Biochemist: What surface of the target does the binder cover? We have the bacterial heme biosynthesis protein HemY and a nanobody, numbered sequentially along each chain.

Target: MIKLTENAVKEIKRVIVENNLPEDTGIRIGIKGGGCAGFTYVFDFDNKPGEFDEIFESGGVRVFADRKSLLYIDGTEVDFNTTLMDRGFKFNNPKAEAACGCGTSFSPKQPSFG

Starting nanobody: QVQLVESGGGLVQPGGSLRLSCAASGFTLRRYNNYWVRQAPGKGPEWLSHMPAYSNTEKYTDSVKGRFTISRDNAKNTLYLQMNSLKPDDTAVYYCVAKDYVEGNNEYWGQGTQVTVSS

Computed backbone of the complex, before any changes:
């Protein structure tokens, strides 16, 4: 489960309205390879879920996340930073072990099933 | 392949104007926070202006507010900086920067374009 804070929901809804995106638009969240230590986050506006997506809602926003990405990012809280120089979405992933020194990637904890 | 290419720099007299362009390829500028940053000799980088991802809002530092104007043409995937009332203190290399809307993801920089304001 991925949770969006009130700040994140507000910004996602602002983008949908101000950019005239379809009302059924949600947010695609996932990971892809890259950066110095492993993965970077995927964050896209989308209204077409894929065959292997899990679909949730948080704060009235639909979230699409593929099942493979969820192995690494399940439990992440997505916040939105409103500061002038660092405006953007912030992913607080409790399973992340470390970020590399460049700040553009993370090394995920090994998943545990029990 | 991702690329940002600045152009439009040059030599101009005090009080003059220049328009900088930043053409992006390999990604969509509108999906990124877009900035103009300058670096004068012997000084650290100065972040001058900001156009947030998915927004037409214009933000400026005090040193350039009222003189510089940021804009983005989404169809041309190009960011602009209109610089008016140029002063010698504006002499610097000017960089276009695109920061991913997700904090900690990729940040792309162009090669820079020189602006020199001198009599």
């Amino acid at each position: 489960m991925i949770k969006l804070t009130e700040n994140a929901v507000k910004e996602i809804k602002r983008v949908i309205v101000e950019n005239n995106l379809p009302e059924d638009t949600g947010i695609r969240i996932g990971i892809k390879g890259g950066g110095c230590a492993g993965f970077t986050y995927v964050f896209d506006f989308d209204n077409k879920p894929g065959e292997f997506d899990e679909i949730f809602e948080s704060g009235g926003v639909r979230v699409f996340a593929d099942r493979k990405s969820l192995l690494y990012i399940d439990g992440t809280e997505v916040d939105f930073n409103t500061t002038l120089m660092d405006r953007g979405f912030k992913f607080n992933n409790p399973k992340a072990e470390a970020a590399c020194g460049c700040g553009t990637s993370f090394s995920p904890k090994q998943p545990s099933f029990g | 392949q991702v690329q940002l290419v600045e152009s439009g720099g040059g030599l101009v007299q005090p009080g003059g104007s220049l328009r900088l362009s930043c053409a992006a390829s390999g990604f969509t500028l509108r999906r990124y926070n877009n900035y103009w940053v300058r670096q004068a000799p012997g000084k650290g980088p100065e972040w001058l202006s900001h156009m947030p991802a998915y927004s037409n809002t214009e933000k400026y530092t005090d040193s350039v507010k009222g003189r510089f104007t940021i804009s983005r043409d989404n169809a041309k995937n190009t960011l602009y900086l209109q610089m008016n009332s140029l002063k010698p203190d504006d002499t610097a290399v000017y960089y276009c920067v695109a920061k991913d809307y997700v904090e900690g993801n990729n940040e792309y920089w162009g090669q820079g374009t020189q602006v020199t304001v001198s009599s």

Structural biologist: It covers the target's strands around Y41 to F45 and F89 to F91, the loop from L84 to R87, and a helix carrying V15 and N19. All the structures and outcomes we discuss come from computation rather than measurement.

Biochemist: Each trial mutates the parent, the best nanobody so far. What's the verdict on A53T, Y54F and N105T?

Structural biologist: Strongly unfavourable, with much weaker predicted binding. In the parent's CDR2, A53 grazes target R14 and Y54 rests on target V15 and F45, while N105 in CDR3 hydrogen-bonds to target Y41's backbone. The variant has no reliable pose, so I can't single out a cause.

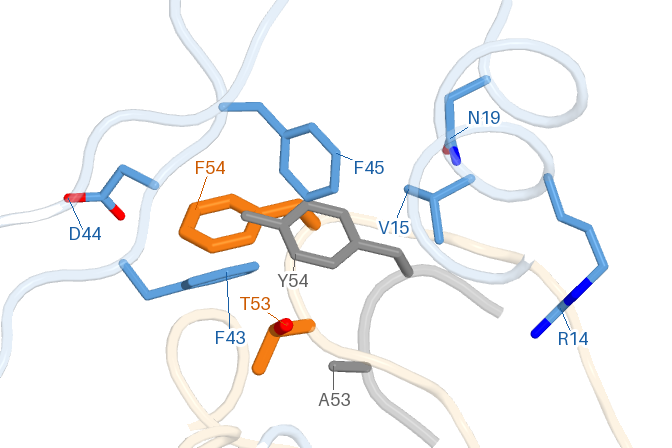
Y54F and A53T near target R14, V15 and F45, with old side chains gray, new ones orange and target residues blue. These views use one predicted model apiece and draw its polar contacts as dashes; some don't hold up in repeat predictions, and the text doesn't count them.

Biochemist: Evaluate Y101H, V102I and E103R: better binder, worse, or equivalent?

Structural biologist: A far worse binder, by prediction. In this CDR3 stretch, Y101 and E103 pair their backbones with target F89, and V102 sits against target Y41, F43 and F91. No convincing pose emerges, though arginine beside target K90 might be repelled.

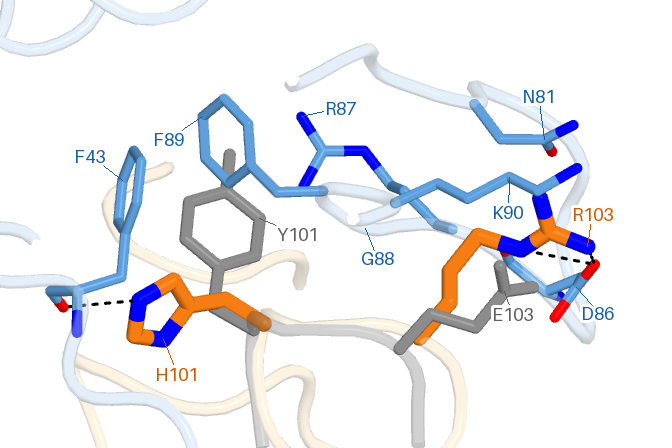
Y101H and E103R near target F89 and K90.

Biochemist: Would Y54L alone bind less well than the parent?

Structural biologist: Yes, less well in the model. Leucine keeps the contacts with target V15, F45 and N19, but the nanobody shifts. Its Y35 and H50 lose hydrogen bonds to the target loop, and its K59 leaves target L84 and approaches the like-charged R87. Tyrosine may help seat the whole binder.

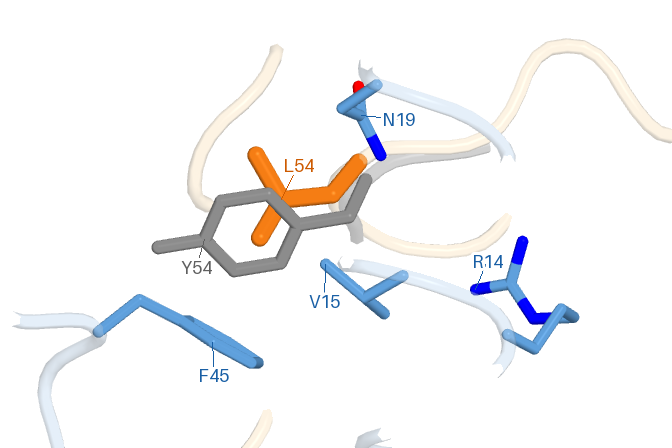
Y54L beside target V15, N19 and F45.

Biochemist: Is the variant with V102Y, E103K and N105R predicted to be an improvement?

Structural biologist: No, a big step backward, without a dependable pose. A bulky ring replaces the valine among the target's aromatics, and positive charges arrive where the parent touches target K90 and Y41. Crowding and repulsion are both plausible.

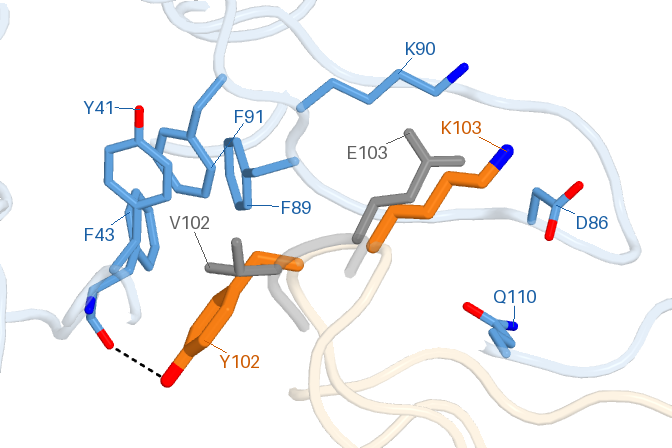
E103K and V102Y near target Y41, F43, K90 and F91.

Biochemist: What's the verdict on R30P, K99P and G104D?

Structural biologist: Very unfavourable: the model expects much weaker binding and cannot place the binder. In the parent, R30 in CDR1 hydrogen-bonds to target N19. In CDR3, K99 bonds to target M85's backbone and forms a salt bridge with D86, and G104 pairs with target T104's backbone. Adding prolines and removing glycine could distort both binder loops.

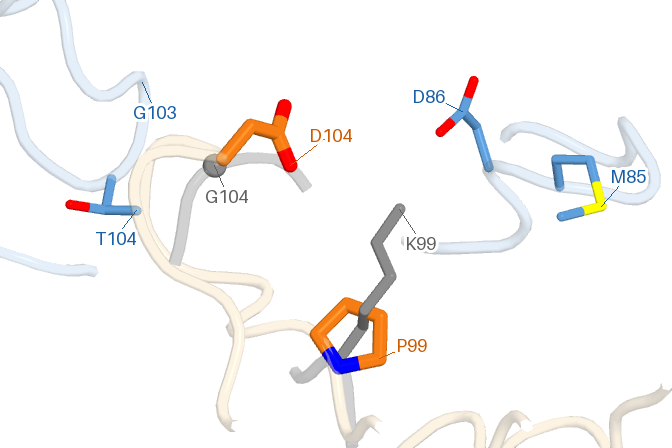
K99P and G104D laid onto the parent's pose, near target M85, D86 and T104.

Biochemist: Is Y101F better, worse, or equivalent?

Structural biologist: A worse binder, as computed. Phenylalanine keeps the backbone pairing with target F89 but loses the hydrogen bond to target E11 and the contact with G88. Binder Y35 and H50 also lose their bonds to the target loop. With nothing gained in exchange, these losses may add up.

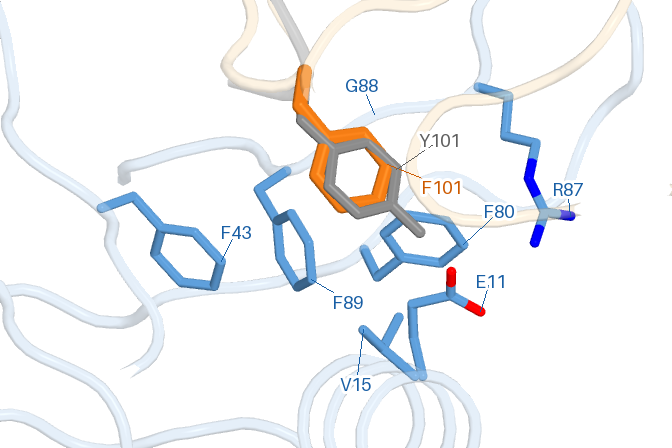
Y101F among target E11, F80 and F89.

Biochemist: Would R31W bind less well?

Structural biologist: Yes, it's predicted to. R31 in CDR1 forms a salt bridge with target D44, whereas tryptophan finds no lasting contact. Binder Y101 also slips off target G88. The lost charge pair is the likely cost.

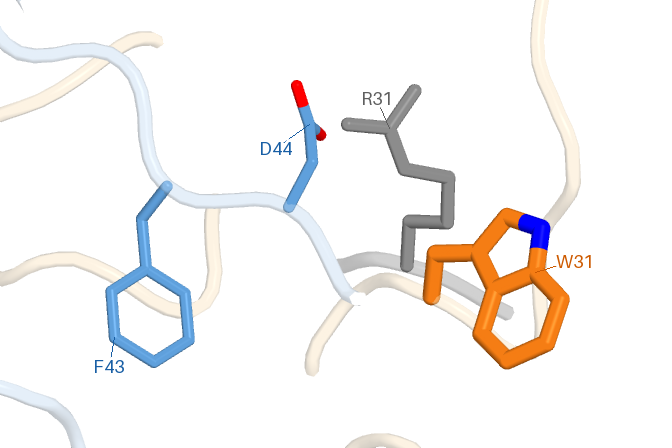
R31W near target F43 and D44.

Biochemist: Do H50I, K59Y and Y101N together improve on the parent?

Structural biologist: Yes, a predicted improvement, and this becomes the parent. In CDR2, position 50 trades a backbone bond to target L84 and contact with R87 for nonpolar packing on L84, which Y59 also touches. N101 gives up target E11, F80 and G88 but still pairs with F89. Binder Y35 switches its bond from target M85 to L84, and binder A53 gains a backbone bond to target R14. Better coverage of the leucine may help, but this trial can't divide the credit.

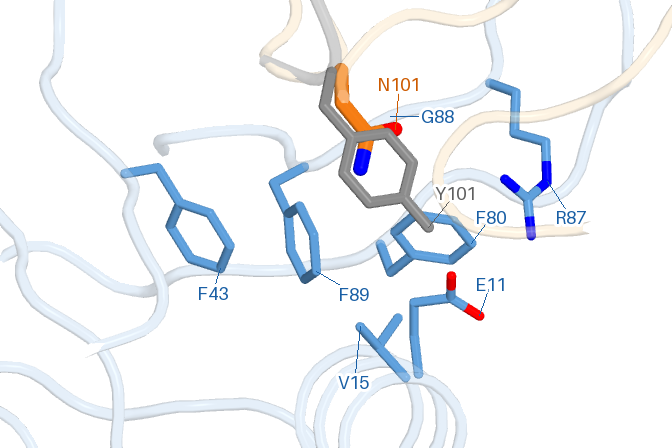
Y101N near target E11, F80 and F89.

Biochemist: What's the verdict on Y35D?

Structural biologist: Unfavourable, with weaker modelled binding. Y35 in CDR1 hydrogen-bonds to target L84's backbone; aspartate makes no stable contact, and the pose moves. A negative charge probably sits poorly beside the target's greasy L84 and M85.

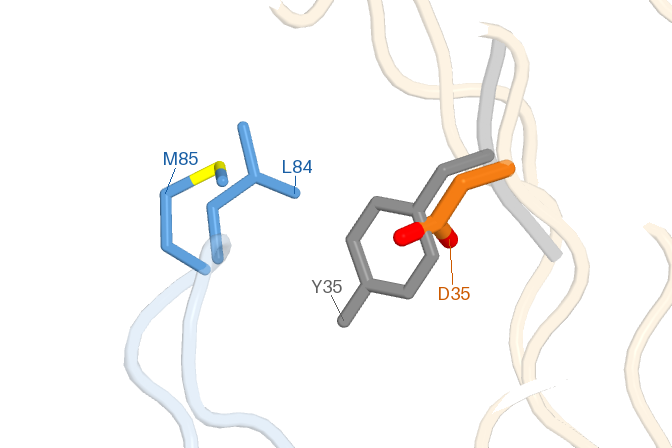
Y35D near target L84 and M85.

Biochemist: Evaluate Y35F, P52V and G104E.

Structural biologist: A much worse predicted binder. F35 only brushes the target loop, while V52 in CDR2 stays on target R87 as proline does. E104 gains packing and a backbone bond with target F91, but the binder shifts and its A53 and Y54 lose their bonds to target R14. A gain at one edge may cost the other, though no mutation is isolated.

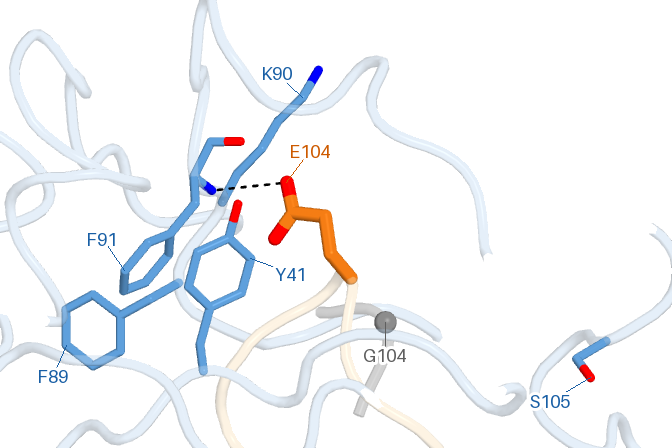
G104E near target K90 and F91.

Biochemist: Would Y59F, N101M and N105T bind less well?

Structural biologist: Yes, the prediction is weaker binding. M101 adds packing on target F43 and F45, but F59 moves from target L84 to R87, which binder I50 now touches too. Position 105 exchanges target T40 and Y41 for target T104. The pose shifts and again loses the bonds to target R14, so extra hydrophobic contact doesn't guarantee a gain.

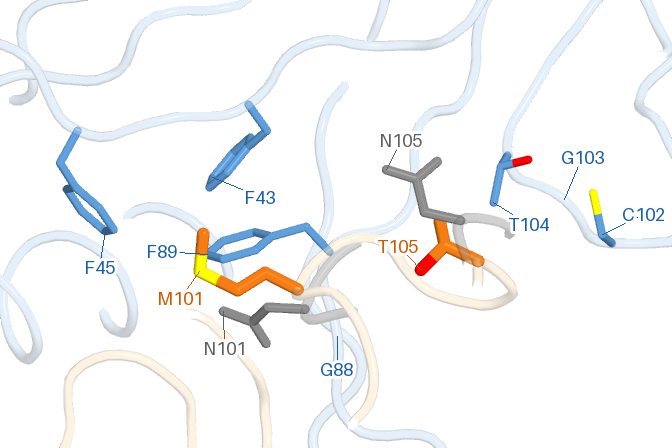
N101M and N105T near target F43, F45 and T104.

Biochemist: Is reverting with Y59K an improvement?

Structural biologist: No, a step backward in the prediction. Both side chains touch target L84, so the contacts don't explain it. A broad ring may cover leucine better than a flexible, charged chain. This does isolate tyrosine as the preferred of the two in this parent.

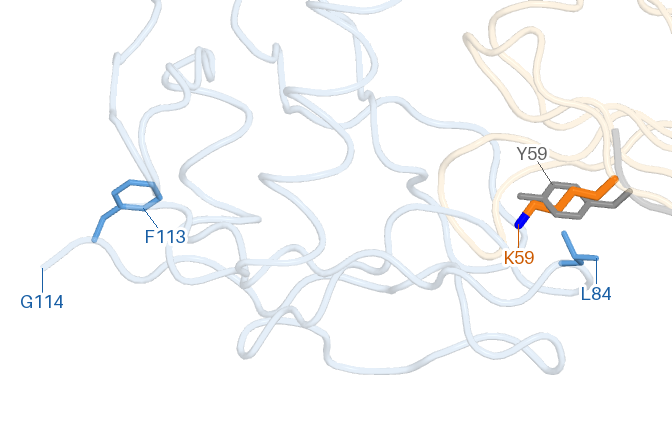
Y59K beside target L84.

Biochemist: What's the verdict on Y35V?

Structural biologist: Neutral. Predicted binding is about unchanged, and the parent stays. The bond to target L84 goes, the pose shifts, and the binder's framework W47 gains contact with L84. The bond looks dispensable, which suggests aspartate's problem is its charge.

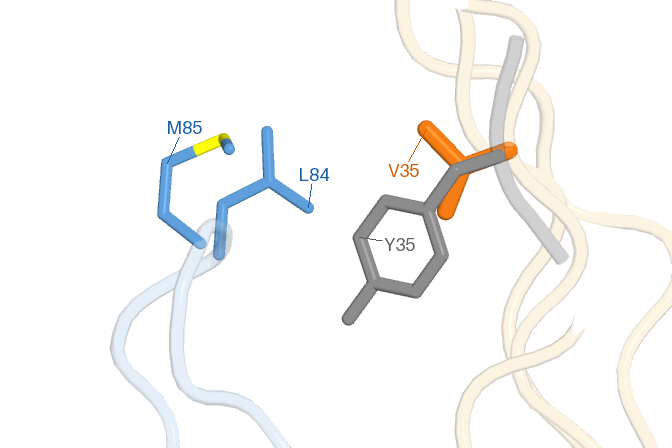
Y35V near target L84 and M85.

Biochemist: Are R31F, I50T and K99R together better, worse, or equivalent?

Structural biologist: Far worse, by computation, with no trustworthy pose. They remove the salt-bridge partner of target D44, put a polar group by L84, and alter the lysine that bonds to M85. Any could contribute.

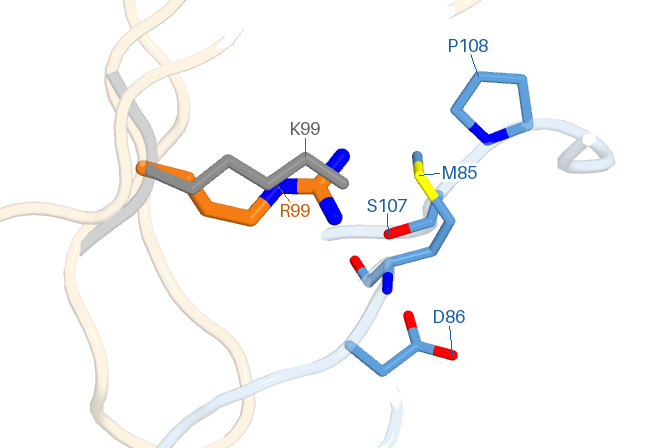
K99R laid onto the parent's pose, near target M85 and D86.

Biochemist: Would E103L bind less well?

Structural biologist: No, it's expected to bind better, and it's carried forward. Leucine keeps glutamate's backbone pairing with target F89 and contact with K90, and adds packing on target D86, G88 and F89. A nonpolar side chain probably fits this surface better and avoids putting an acid near D86.

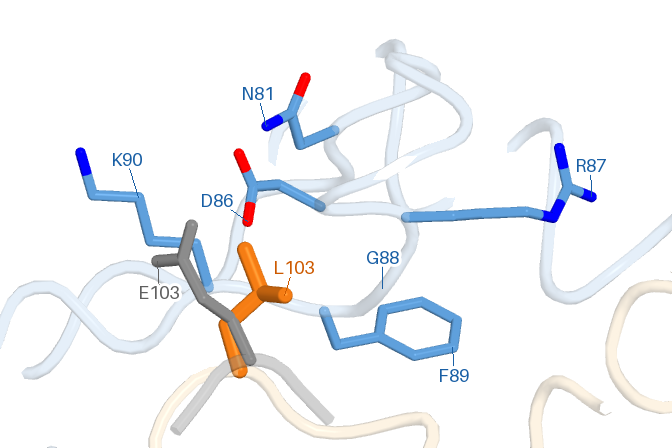
E103L among target D86, G88, F89 and K90.

Biochemist: Does R30L improve on this parent?

Structural biologist: No, it's predicted to be roughly equal, so arginine stays. Leucine loses the hydrogen bond to target N19 and merely skims that residue, suggesting the bond contributes little.

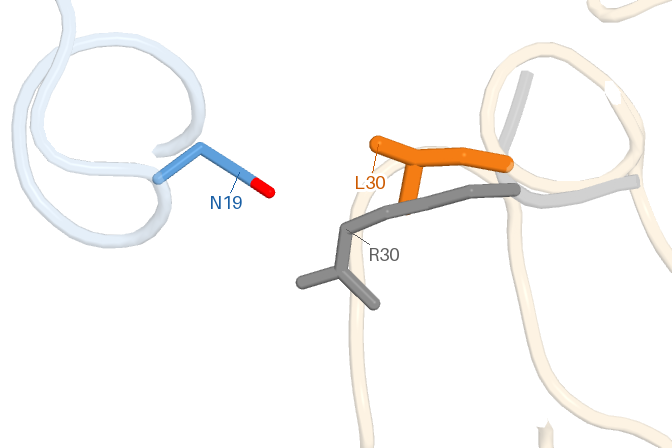
R30L beside target N19.

Biochemist: What's the verdict on R31W in this background?

Structural biologist: Unfavourable, with weaker computed binding. Tryptophan again sacrifices the salt bridge to target D44 without a lasting replacement, and here the pose shifts. The same result in two parents strengthens the case for that charge pair.

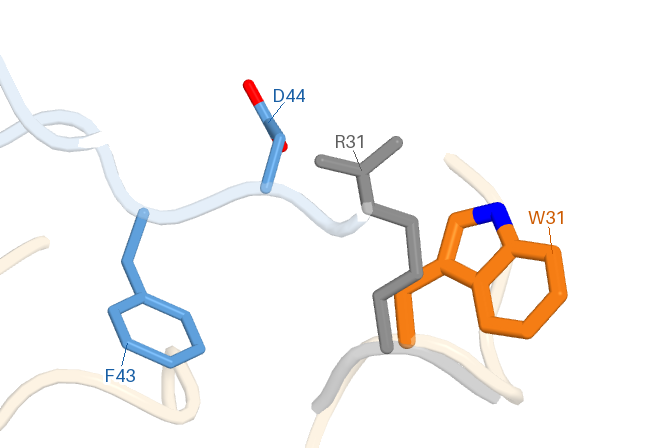
R31W near target F43 and D44.

Biochemist: Evaluate Y59K, K99E and V102I.

Structural biologist: A far worse binder in the model, with no settled pose. Y59K is already unfavourable alone, E99 would bring negative charge near target D86, and isoleucine might crowd target Y41, F43 and F91. Their shares can't be separated.

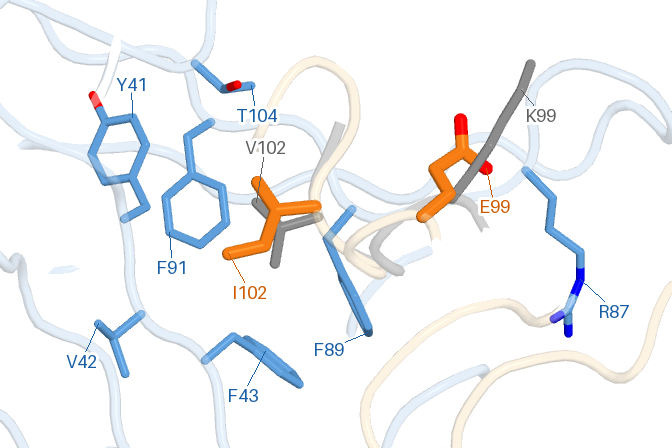
V102I and K99E with target Y41, F43, R87 and F91.

Biochemist: Which design is best overall?

Structural biologist: The one carrying H50I, K59Y, Y101N and E103L. It is predicted to bind better than the start, with moderate confidence in its interface.

Final nanobody: QVQLVESGGGLVQPGGSLRLSCAASGFTLRRYNNYWVRQAPGKGPEWLSIMPAYSNTEYYTDSVKGRFTISRDNAKNTLYLQMNSLKPDDTAVYYCVAKDNVLGNNEYWGQGTQVTVSS

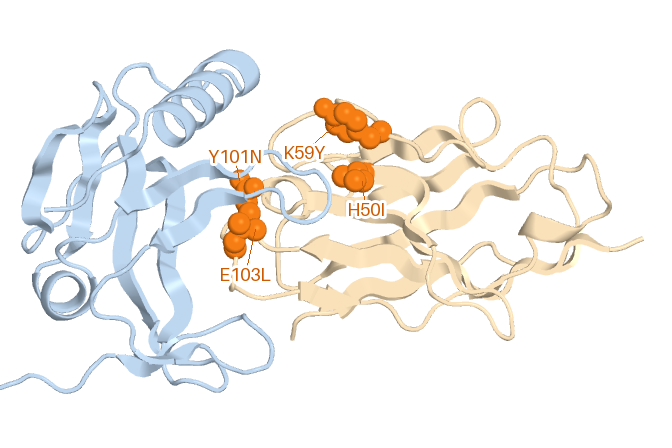
The whole final complex, target pale blue and binder pale orange, with side chains that differ from the start as orange spheres.

Biochemist: So what does this target want from a binder?

Structural biologist: The predictions favour CDR3 backbone pairing with target F89 through binder positions 101 and 103, with nonpolar leucine at 103. Asparagine serves at 101, though it only appears alongside other mutations. They favour covering target L84 with binder I50 and Y59, tyrosine at 54 against target V15 and F45, and arginine at 31 opposite target D44.

Binder V102 among the target's aromatics, K99 by its loop and N105 by its Y41 seem worth keeping, but those change only in combinations. Position 30 tolerates leucine and 35 tolerates valine. The predictions argue against aspartate at 35, lysine at 59, losing the salt bridge at 31, and new contacts that come with a shift of CDR2 away from its bonds to the target helix.